Client: A histidine sits among cysteines and isoleucines on a helical face of my target, the flagellar protein FliT from Psychrosphaera.

The target sequence is: MATFLATIKSDFDTALKSKDVEQLESVLNRFDESCKTEIESEADILKKEVLIKQCITLHKQIEADLLKARHEIREQIHSAKTNGKKINKYLNV

My starting nanobody is: QVQLVETGGGLVQPGGSLRLSCTASGFTSSIKLVTWYRQAPGKQRELVAVIIIFINLKNYTDSVRGRFTISRDNTKNMVYLQMNSLKPEDTAVYYCNVYGNTSWGQGTQVTVSS

Co-folded model of the target and the binder:
């Protein structure tokens, strides 16, 4: 797994465990932007394909973890500055 | 596994346009990456365009960049390939597929000829 993805996963797990919706929103934004930037900058077609697969795999994991936790963080989402906007996009709501 | 149906092919003159559609059963929530391929007679199937859905990132093979546009509608049931400024070398059967799917649709024939 690419180094930036390992950092994202760690930060996401930490934010989710603490139920910190502001931090979750920040990590999800950084994940999306980092995936785009890293994929676009990779010139080697084989490495790009591996990177795309790694990004999709982590995206699926994050969606599953958010779905499991959605009821536990519901109050924090409602009180968050962002109102859980990015989280809700991952939940397809 | 996902069942794929490609439509929108046809016969068109050079410089013309076509819009291909990709429809998939179960297309709504589990699909993260959609790719368009094409296969000309006697050639290997080649990648044409890809969309990574969660970041709306689009990429194209060099021979179609600037002429073709991959997109999806808001319902997530359909993915399109808009093909402009068509050339005879674009003549092929066009296929869509999704990441992890091993089944192929029948494809849709695109023929660019005078």

How do they meet?

Consultant: All structures and outcomes here are computed, so rankings reflect predicted interfaces rather than measured binding. Numbering is sequential along each chain, without an antibody scheme. In the binder's CDR2, Phe54 rests against target Phe31, Cys35, Cys55 and that histidine, His59, while binder Ile52, Ile55 and Leu57 extend the hydrophobic contact. In CDR1, Leu33 touches target Ile56, and Lys32 forms a salt bridge with target Glu63.

Client: What happens with p.Phe54Asn and p.Asn59Thr in the binder?

Consultant: The variant scores below the parent, meaning the best design so far, and has no reliable pose. Asparagine probably cannot replace the ring's packing around target Phe31 and His59, though binder Asn59, which grazes target Lys48, changes too.

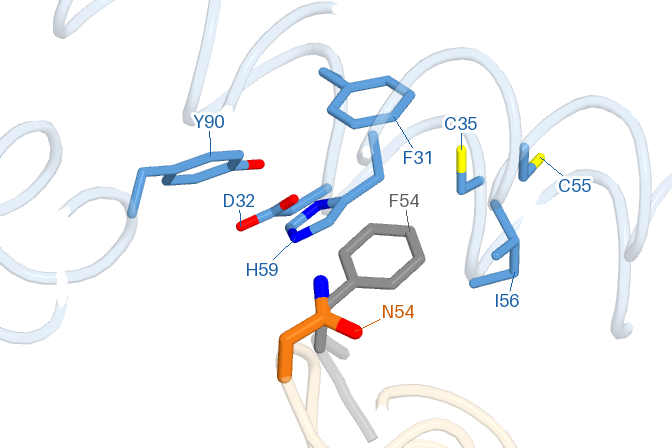
Mutation p.Phe54Asn, with the old side chain gray, the new one orange, and target residues including Phe31 and His59 blue. Each close-up shows one of several predicted models, with close polar atoms joined by dashes; a bond that most other predictions lack is treated as absent in the text.

Client: And p.Lys32His with p.Phe54His?

Consultant: That scores far below the parent. Its placement is uncertain, but mostly neutral histidine would be expected to lose the salt bridge to target Glu63, and it is more polar than the phenylalanine beside target Phe31.

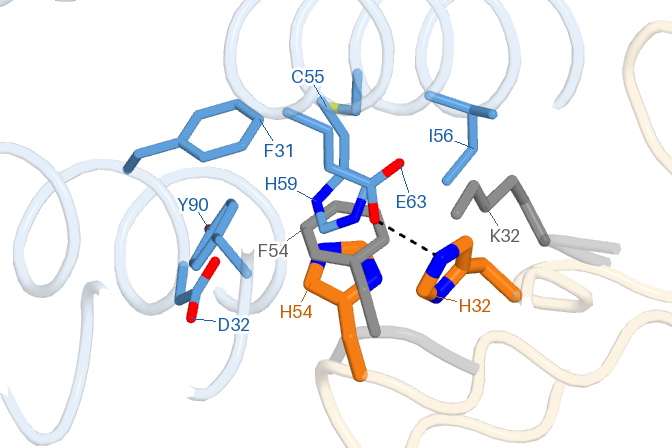
Mutations p.Phe54His and p.Lys32His, with target Phe31, His59 and Glu63.

Client: What about p.Ser30Asp with p.Ile52Val?

Consultant: It outperforms the parent in silico, and both mutations carry forward. The smaller valine still touches target Ile52. Binder Leu33 now reaches that residue too, and binder Asn59 gains a hydrogen bond to target Lys48, perhaps reflecting a closer fit. Binder position 30 trades a glancing contact with target Lys60 for a like charge near target Glu63, which hardly explains a gain. Neither mutation can be credited alone.

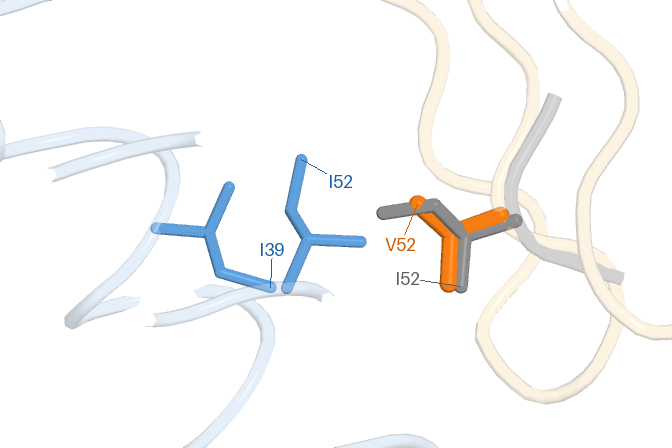
Mutation p.Ile52Val, with target Ile39 and Ile52.

Client: On that parent, p.Val52Leu and p.Ile55Leu?

Consultant: This is expected to be a weaker binder. Binder position 52 shifts from target Ile52 to Ile56. Leucine at 55 keeps the contacts with target Asp32, Cys35 and Lys36, but binder Phe54 loses its contact with Asp32. Shape seems to matter even among similar hydrophobic residues.

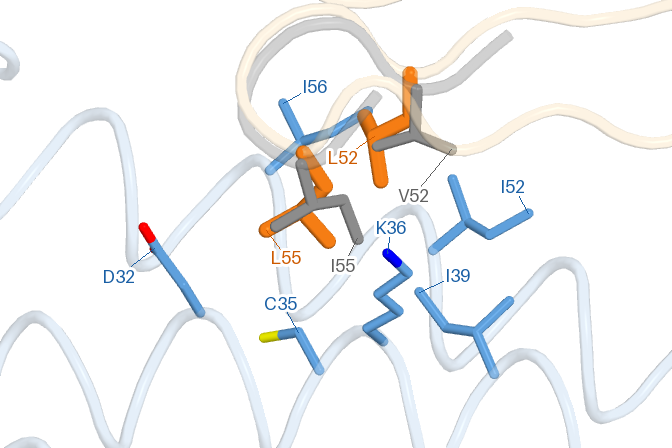
Mutations p.Ile55Leu and p.Val52Leu, with target Cys35, Ile52 and Ile56.

Client: How do p.Ile55Tyr and p.Tyr99Lys fare?

Consultant: They underperform badly in silico, with no dependable pose. Tyrosine may be too bulky against target Cys35 and Lys36. In CDR3, the parent's Tyr99 lies against target Lys53 and Ile56, where lysine could bring charge repulsion.

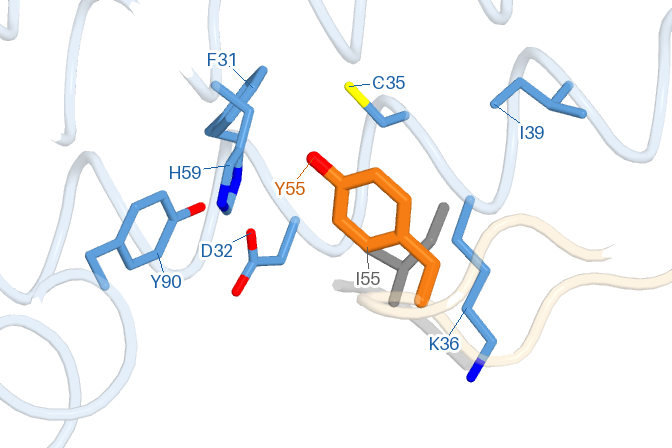
Mutation p.Ile55Tyr, with target Asp32, Cys35 and Lys36.

Client: And p.Phe54Tyr plus p.Tyr99Ser?

Consultant: The pair scores far below the parent and cannot be placed with confidence. The added hydroxyl may fit poorly by target Phe31 and Cys35, while serine is probably too short to reach target Lys53 and Ile56.

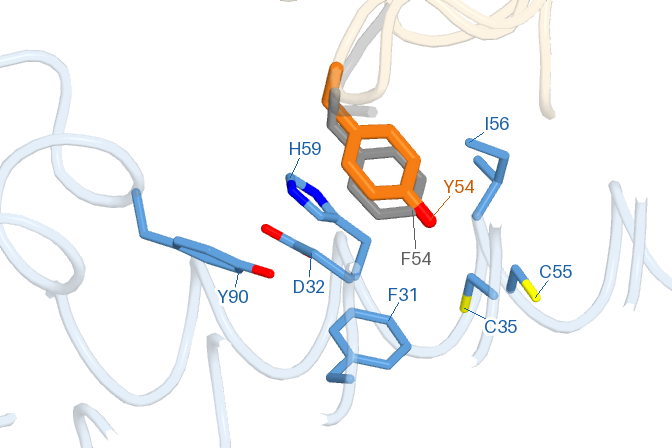
Mutation p.Phe54Tyr, with target Phe31, Cys35 and His59.

Client: What do p.Lys32Tyr and p.Lys58Arg do?

Consultant: This variant is expected to be a stronger binder and becomes the parent. Tyrosine keeps lysine's packing against target Ile56, His59 and Lys60, replacing the salt bridge to Glu63 with a hydrogen bond. A broad ring with a polar tip plausibly suits that mixed surface. Binder position 58 makes no consistent contact before or after, though an indirect contribution remains possible.

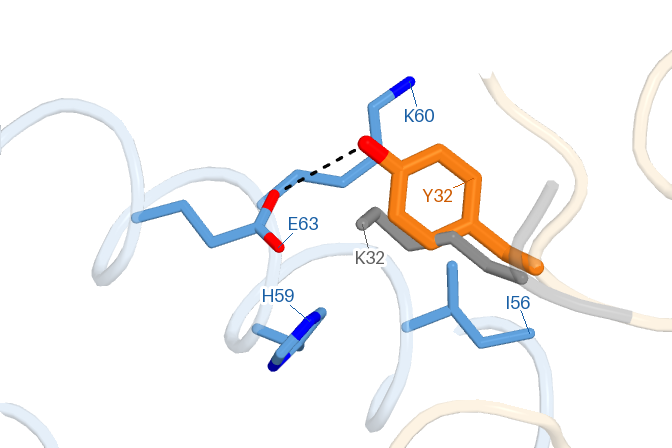
Mutation p.Lys32Tyr, with target Ile56, His59, Lys60 and Glu63.

Client: What about p.Phe54Leu with p.Ile55Phe?

Consultant: It scores far below the new parent. Leucine keeps target Ile56 and His59 but loses Phe31, Asp32 and Cys55. The ring at binder position 55 gains target Ile39 and Cys55 while losing Asp32, and binder Asn59's hydrogen bond disappears. Apparently a neighboring ring cannot substitute for the original.

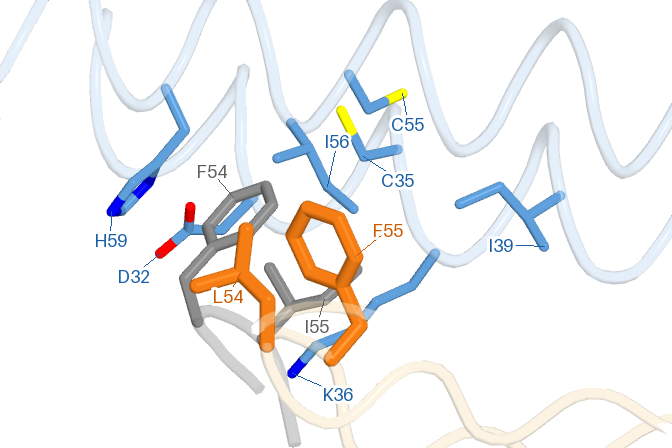
Mutations p.Ile55Phe and p.Phe54Leu, with target Ile39, Cys55 and His59.

Client: And p.Tyr32Lys with p.Asn59Arg?

Consultant: A much weaker binder is expected, with no trustworthy pose. The parent's hydrogen bonds to target Glu63 and Lys48 are both at stake. Since earlier parents accommodate lysine at 32, I suspect arginine's positive charge near target Lys48.

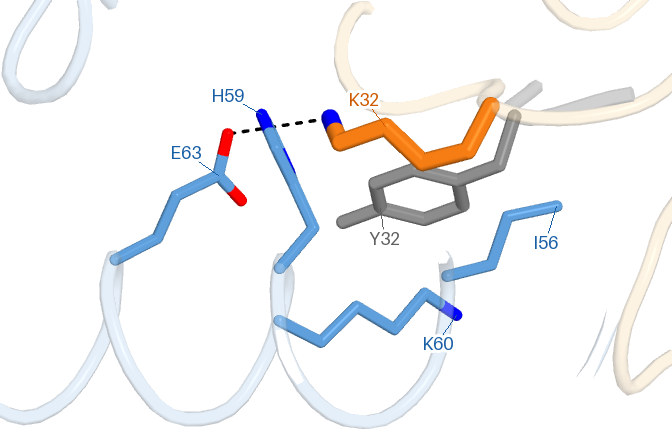
Mutation p.Tyr32Lys, with target His59, Lys60 and Glu63.

Client: How about p.Leu33Ile and p.Ile55Val?

Consultant: They underperform sharply in silico, and the uncertain model offers no contacts to explain why. Altered branching at 33 might disturb packing against target Ile52 and Ile56, while valine offers less surface to target Asp32, Cys35 and Lys36.

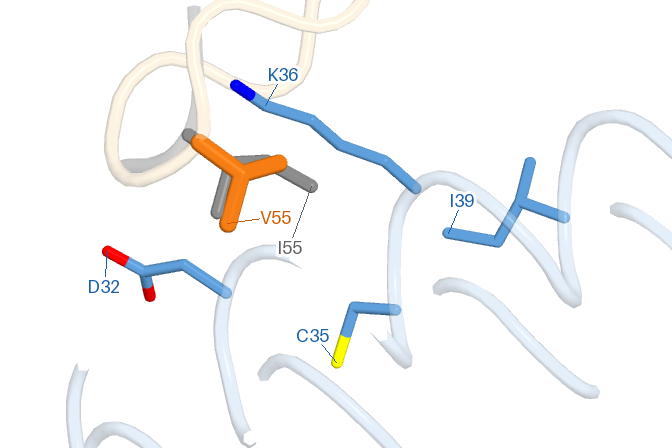
Mutation p.Ile55Val, with target Asp32, Cys35 and Lys36.

Client: What of p.Tyr32Ile with p.Asn59Tyr?

Consultant: That scores far below the parent, without a settled pose. Isoleucine's side chain cannot hydrogen-bond to target Glu63, and tyrosine may be too long to reproduce asparagine's bond to target Lys48.

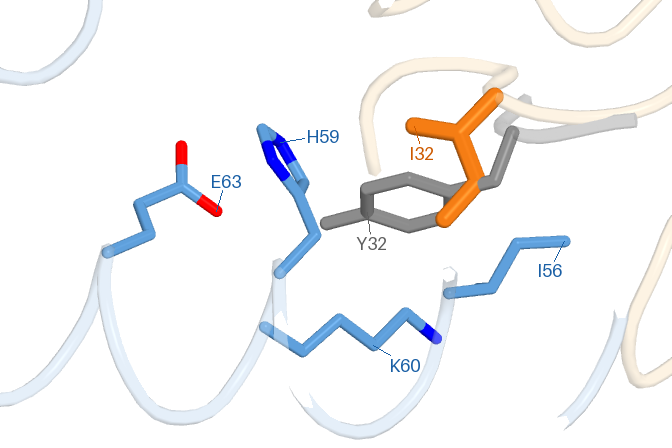
Mutation p.Tyr32Ile, with target Ile56, His59 and Glu63.

Client: Suppose p.Asn59Tyr comes with p.Leu57Trp instead?

Consultant: Again, a much weaker binder is expected. The parent's Leu57 lies against target Ile39 and Glu40. Large rings could crowd that patch and target Lys48, though the new geometry is unresolved.

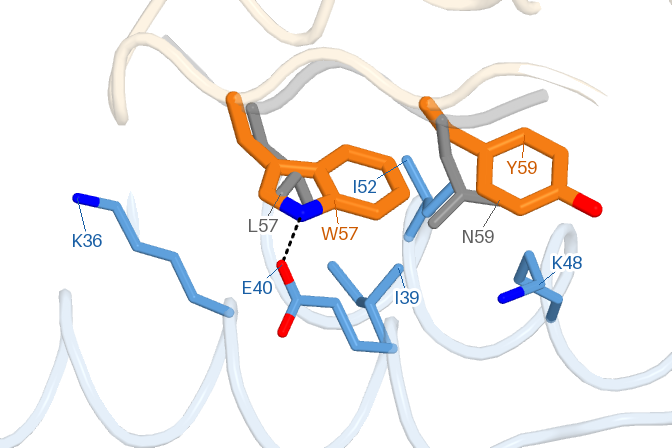
Mutations p.Leu57Trp and p.Asn59Tyr, with target Ile39, Glu40 and Lys48.

Client: And p.Ile55Val with p.Leu57Asp?

Consultant: This underperforms heavily in silico and finds no convincing placement. Aspartate would put a negative charge near target Glu40 and remove hydrophobic cover from Ile39, while valine may loosen packing at target Cys35.

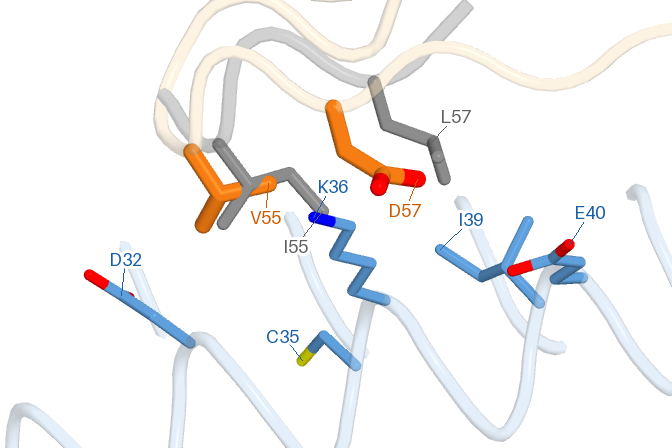
Mutations p.Ile55Val and p.Leu57Asp, with target Cys35, Ile39 and Glu40.

Client: What about p.Leu57Phe and p.Tyr99Ser?

Consultant: They score far below the parent, leaving the new contacts uncertain. A rigid ring may fit target Ile39 and Glu40 less well than leucine, or losing tyrosine's packing against target Lys53 and Ile56 may be responsible.

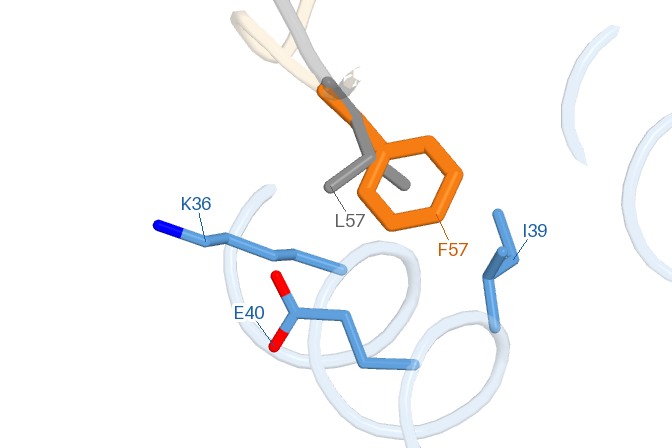
Mutation p.Leu57Phe, with target Lys36, Ile39 and Glu40.

Client: How do p.Val34Met and p.Gly100Asn compare?

Consultant: The variant scores above the parent, and both mutations are kept. Neither position touches the target consistently, before or after, and binder Tyr99 loses its contact with target Lys53. The contacts do not explain the gain, although an effect on loop shape is conceivable.

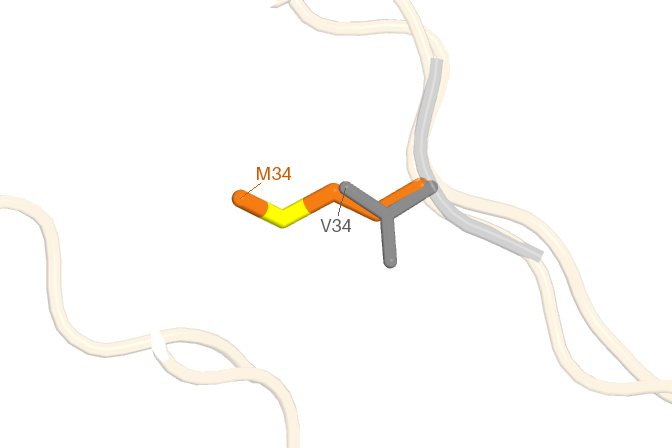
Mutation p.Val34Met, with no target residue close enough to draw.

Client: From there, p.Val52Phe with p.Ile55Tyr?

Consultant: It is expected to be a far weaker binder, and no clear pose emerges. Aromatic rings probably overfill the spaces where the parent's valine meets target Ile52 and its isoleucine meets target Asp32, Cys35 and Lys36.

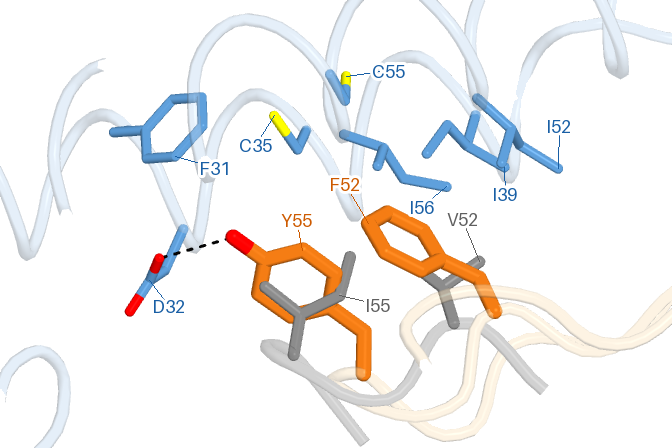
Mutations p.Ile55Tyr and p.Val52Phe, with target Asp32, Cys35 and Ile52.

Client: And p.Ile55Asn with p.Tyr99Leu?

Consultant: That underperforms by a wide margin in silico. The pose is unreliable, but polar asparagine is probably a poor replacement against target Cys35, and leucine may not reproduce tyrosine's contact with target Ile56.

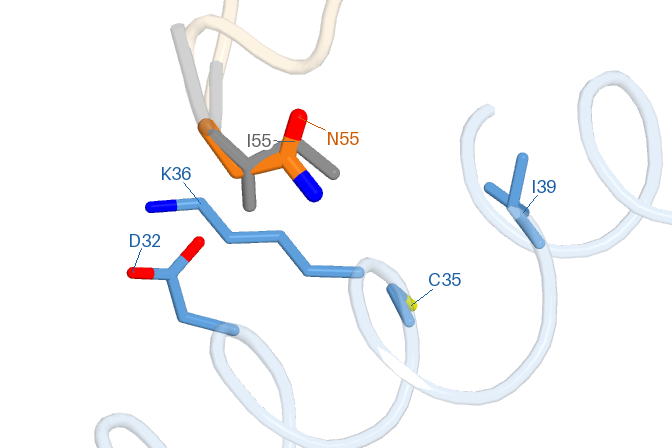
Mutation p.Ile55Asn, with target Asp32, Cys35 and Lys36.

Client: What happens with p.Tyr32Arg and p.Phe54Gly?

Consultant: They score far below the parent, with no credible bound arrangement. Arginine could in principle pair with target Glu63, but glycine leaves no side chain to cover target Phe31, Asp32, Cys55, Ile56 and His59, probably the greater cost.

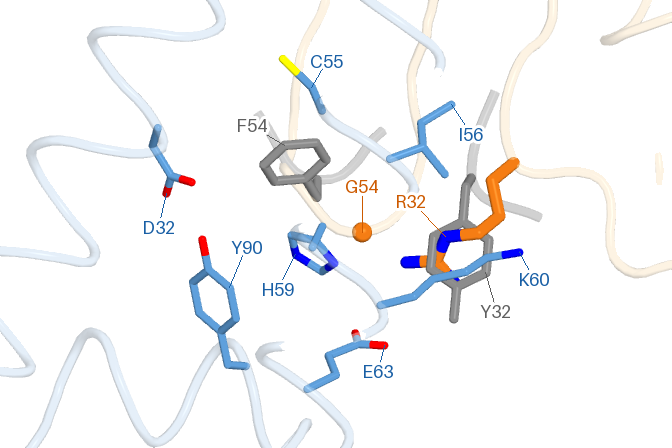
Mutations p.Tyr32Arg and p.Phe54Gly, with target Cys55, His59 and Glu63.

Client: And p.Phe54Tyr with p.Ile55Val?

Consultant: A much weaker binder is expected, and its position is poorly defined. Adding a hydroxyl near target Phe31 while trimming the side chain against target Cys35 may spoil a close fit.

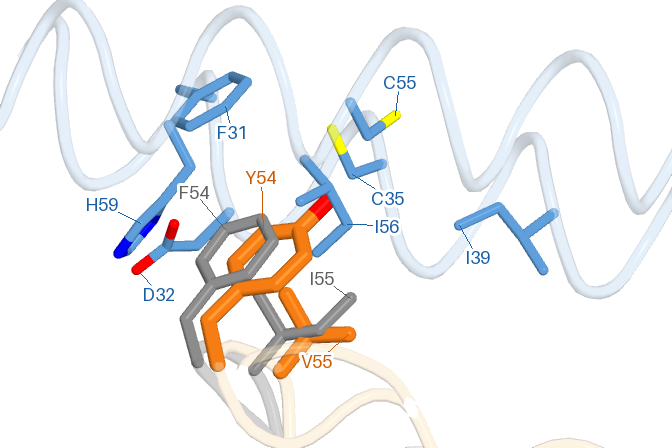
Mutations p.Phe54Tyr and p.Ile55Val, with target Phe31, Cys35 and His59.

Client: Which design comes out best overall?

Consultant: The one carrying p.Ser30Asp, p.Lys32Tyr, p.Val34Met, p.Ile52Val, p.Lys58Arg and p.Gly100Asn. It scores far above the start and has a confident predicted interface.

Its sequence is: QVQLVETGGGLVQPGGSLRLSCTASGFTSDIYLMTWYRQAPGKQRELVAVIVIFINLRNYTDSVRGRFTISRDNTKNMVYLQMNSLKPEDTAVYYCNVYNNTSWGQGTQVTVSS

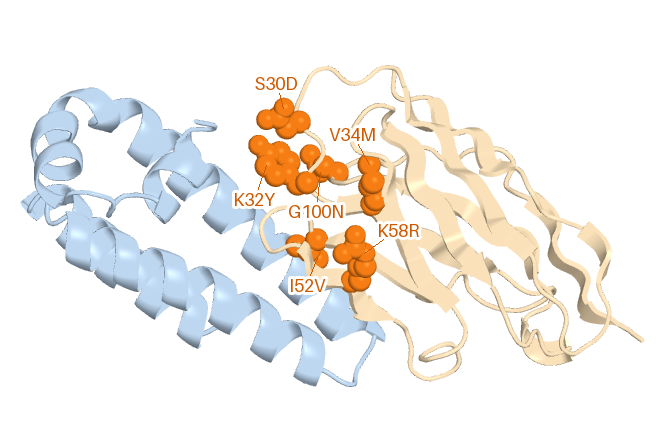
The final complex, with the target pale blue, the binder pale orange, and side chains that differ from the start as orange spheres.

Client: So what does this target want from a binder?

Consultant: The predictions favor a closely fitted hydrophobic center in CDR2. That means phenylalanine at 54 against target Phe31, Cys55 and His59, isoleucine at 55 against target Cys35 and Lys36, compact valine at 52 against target Ile52, and leucine at 57 against target Ile39. Binder Leu33 and Tyr99 cover target Ile56, and framework Leu47 meets target Ile45 and Glu49.

Around that center, they favor neutral hydrogen-bonding side chains: tyrosine at 32 for target Glu63 and asparagine at 59 for target Lys48.

Because the mutations come in pairs, individual preferences remain inferences. Still, the predictions argue against shrinking binder position 54 or making it polar, shortening 55, putting rings at 52, 55, 57 or 59, and introducing a negative charge at 57 or a positive one at 59.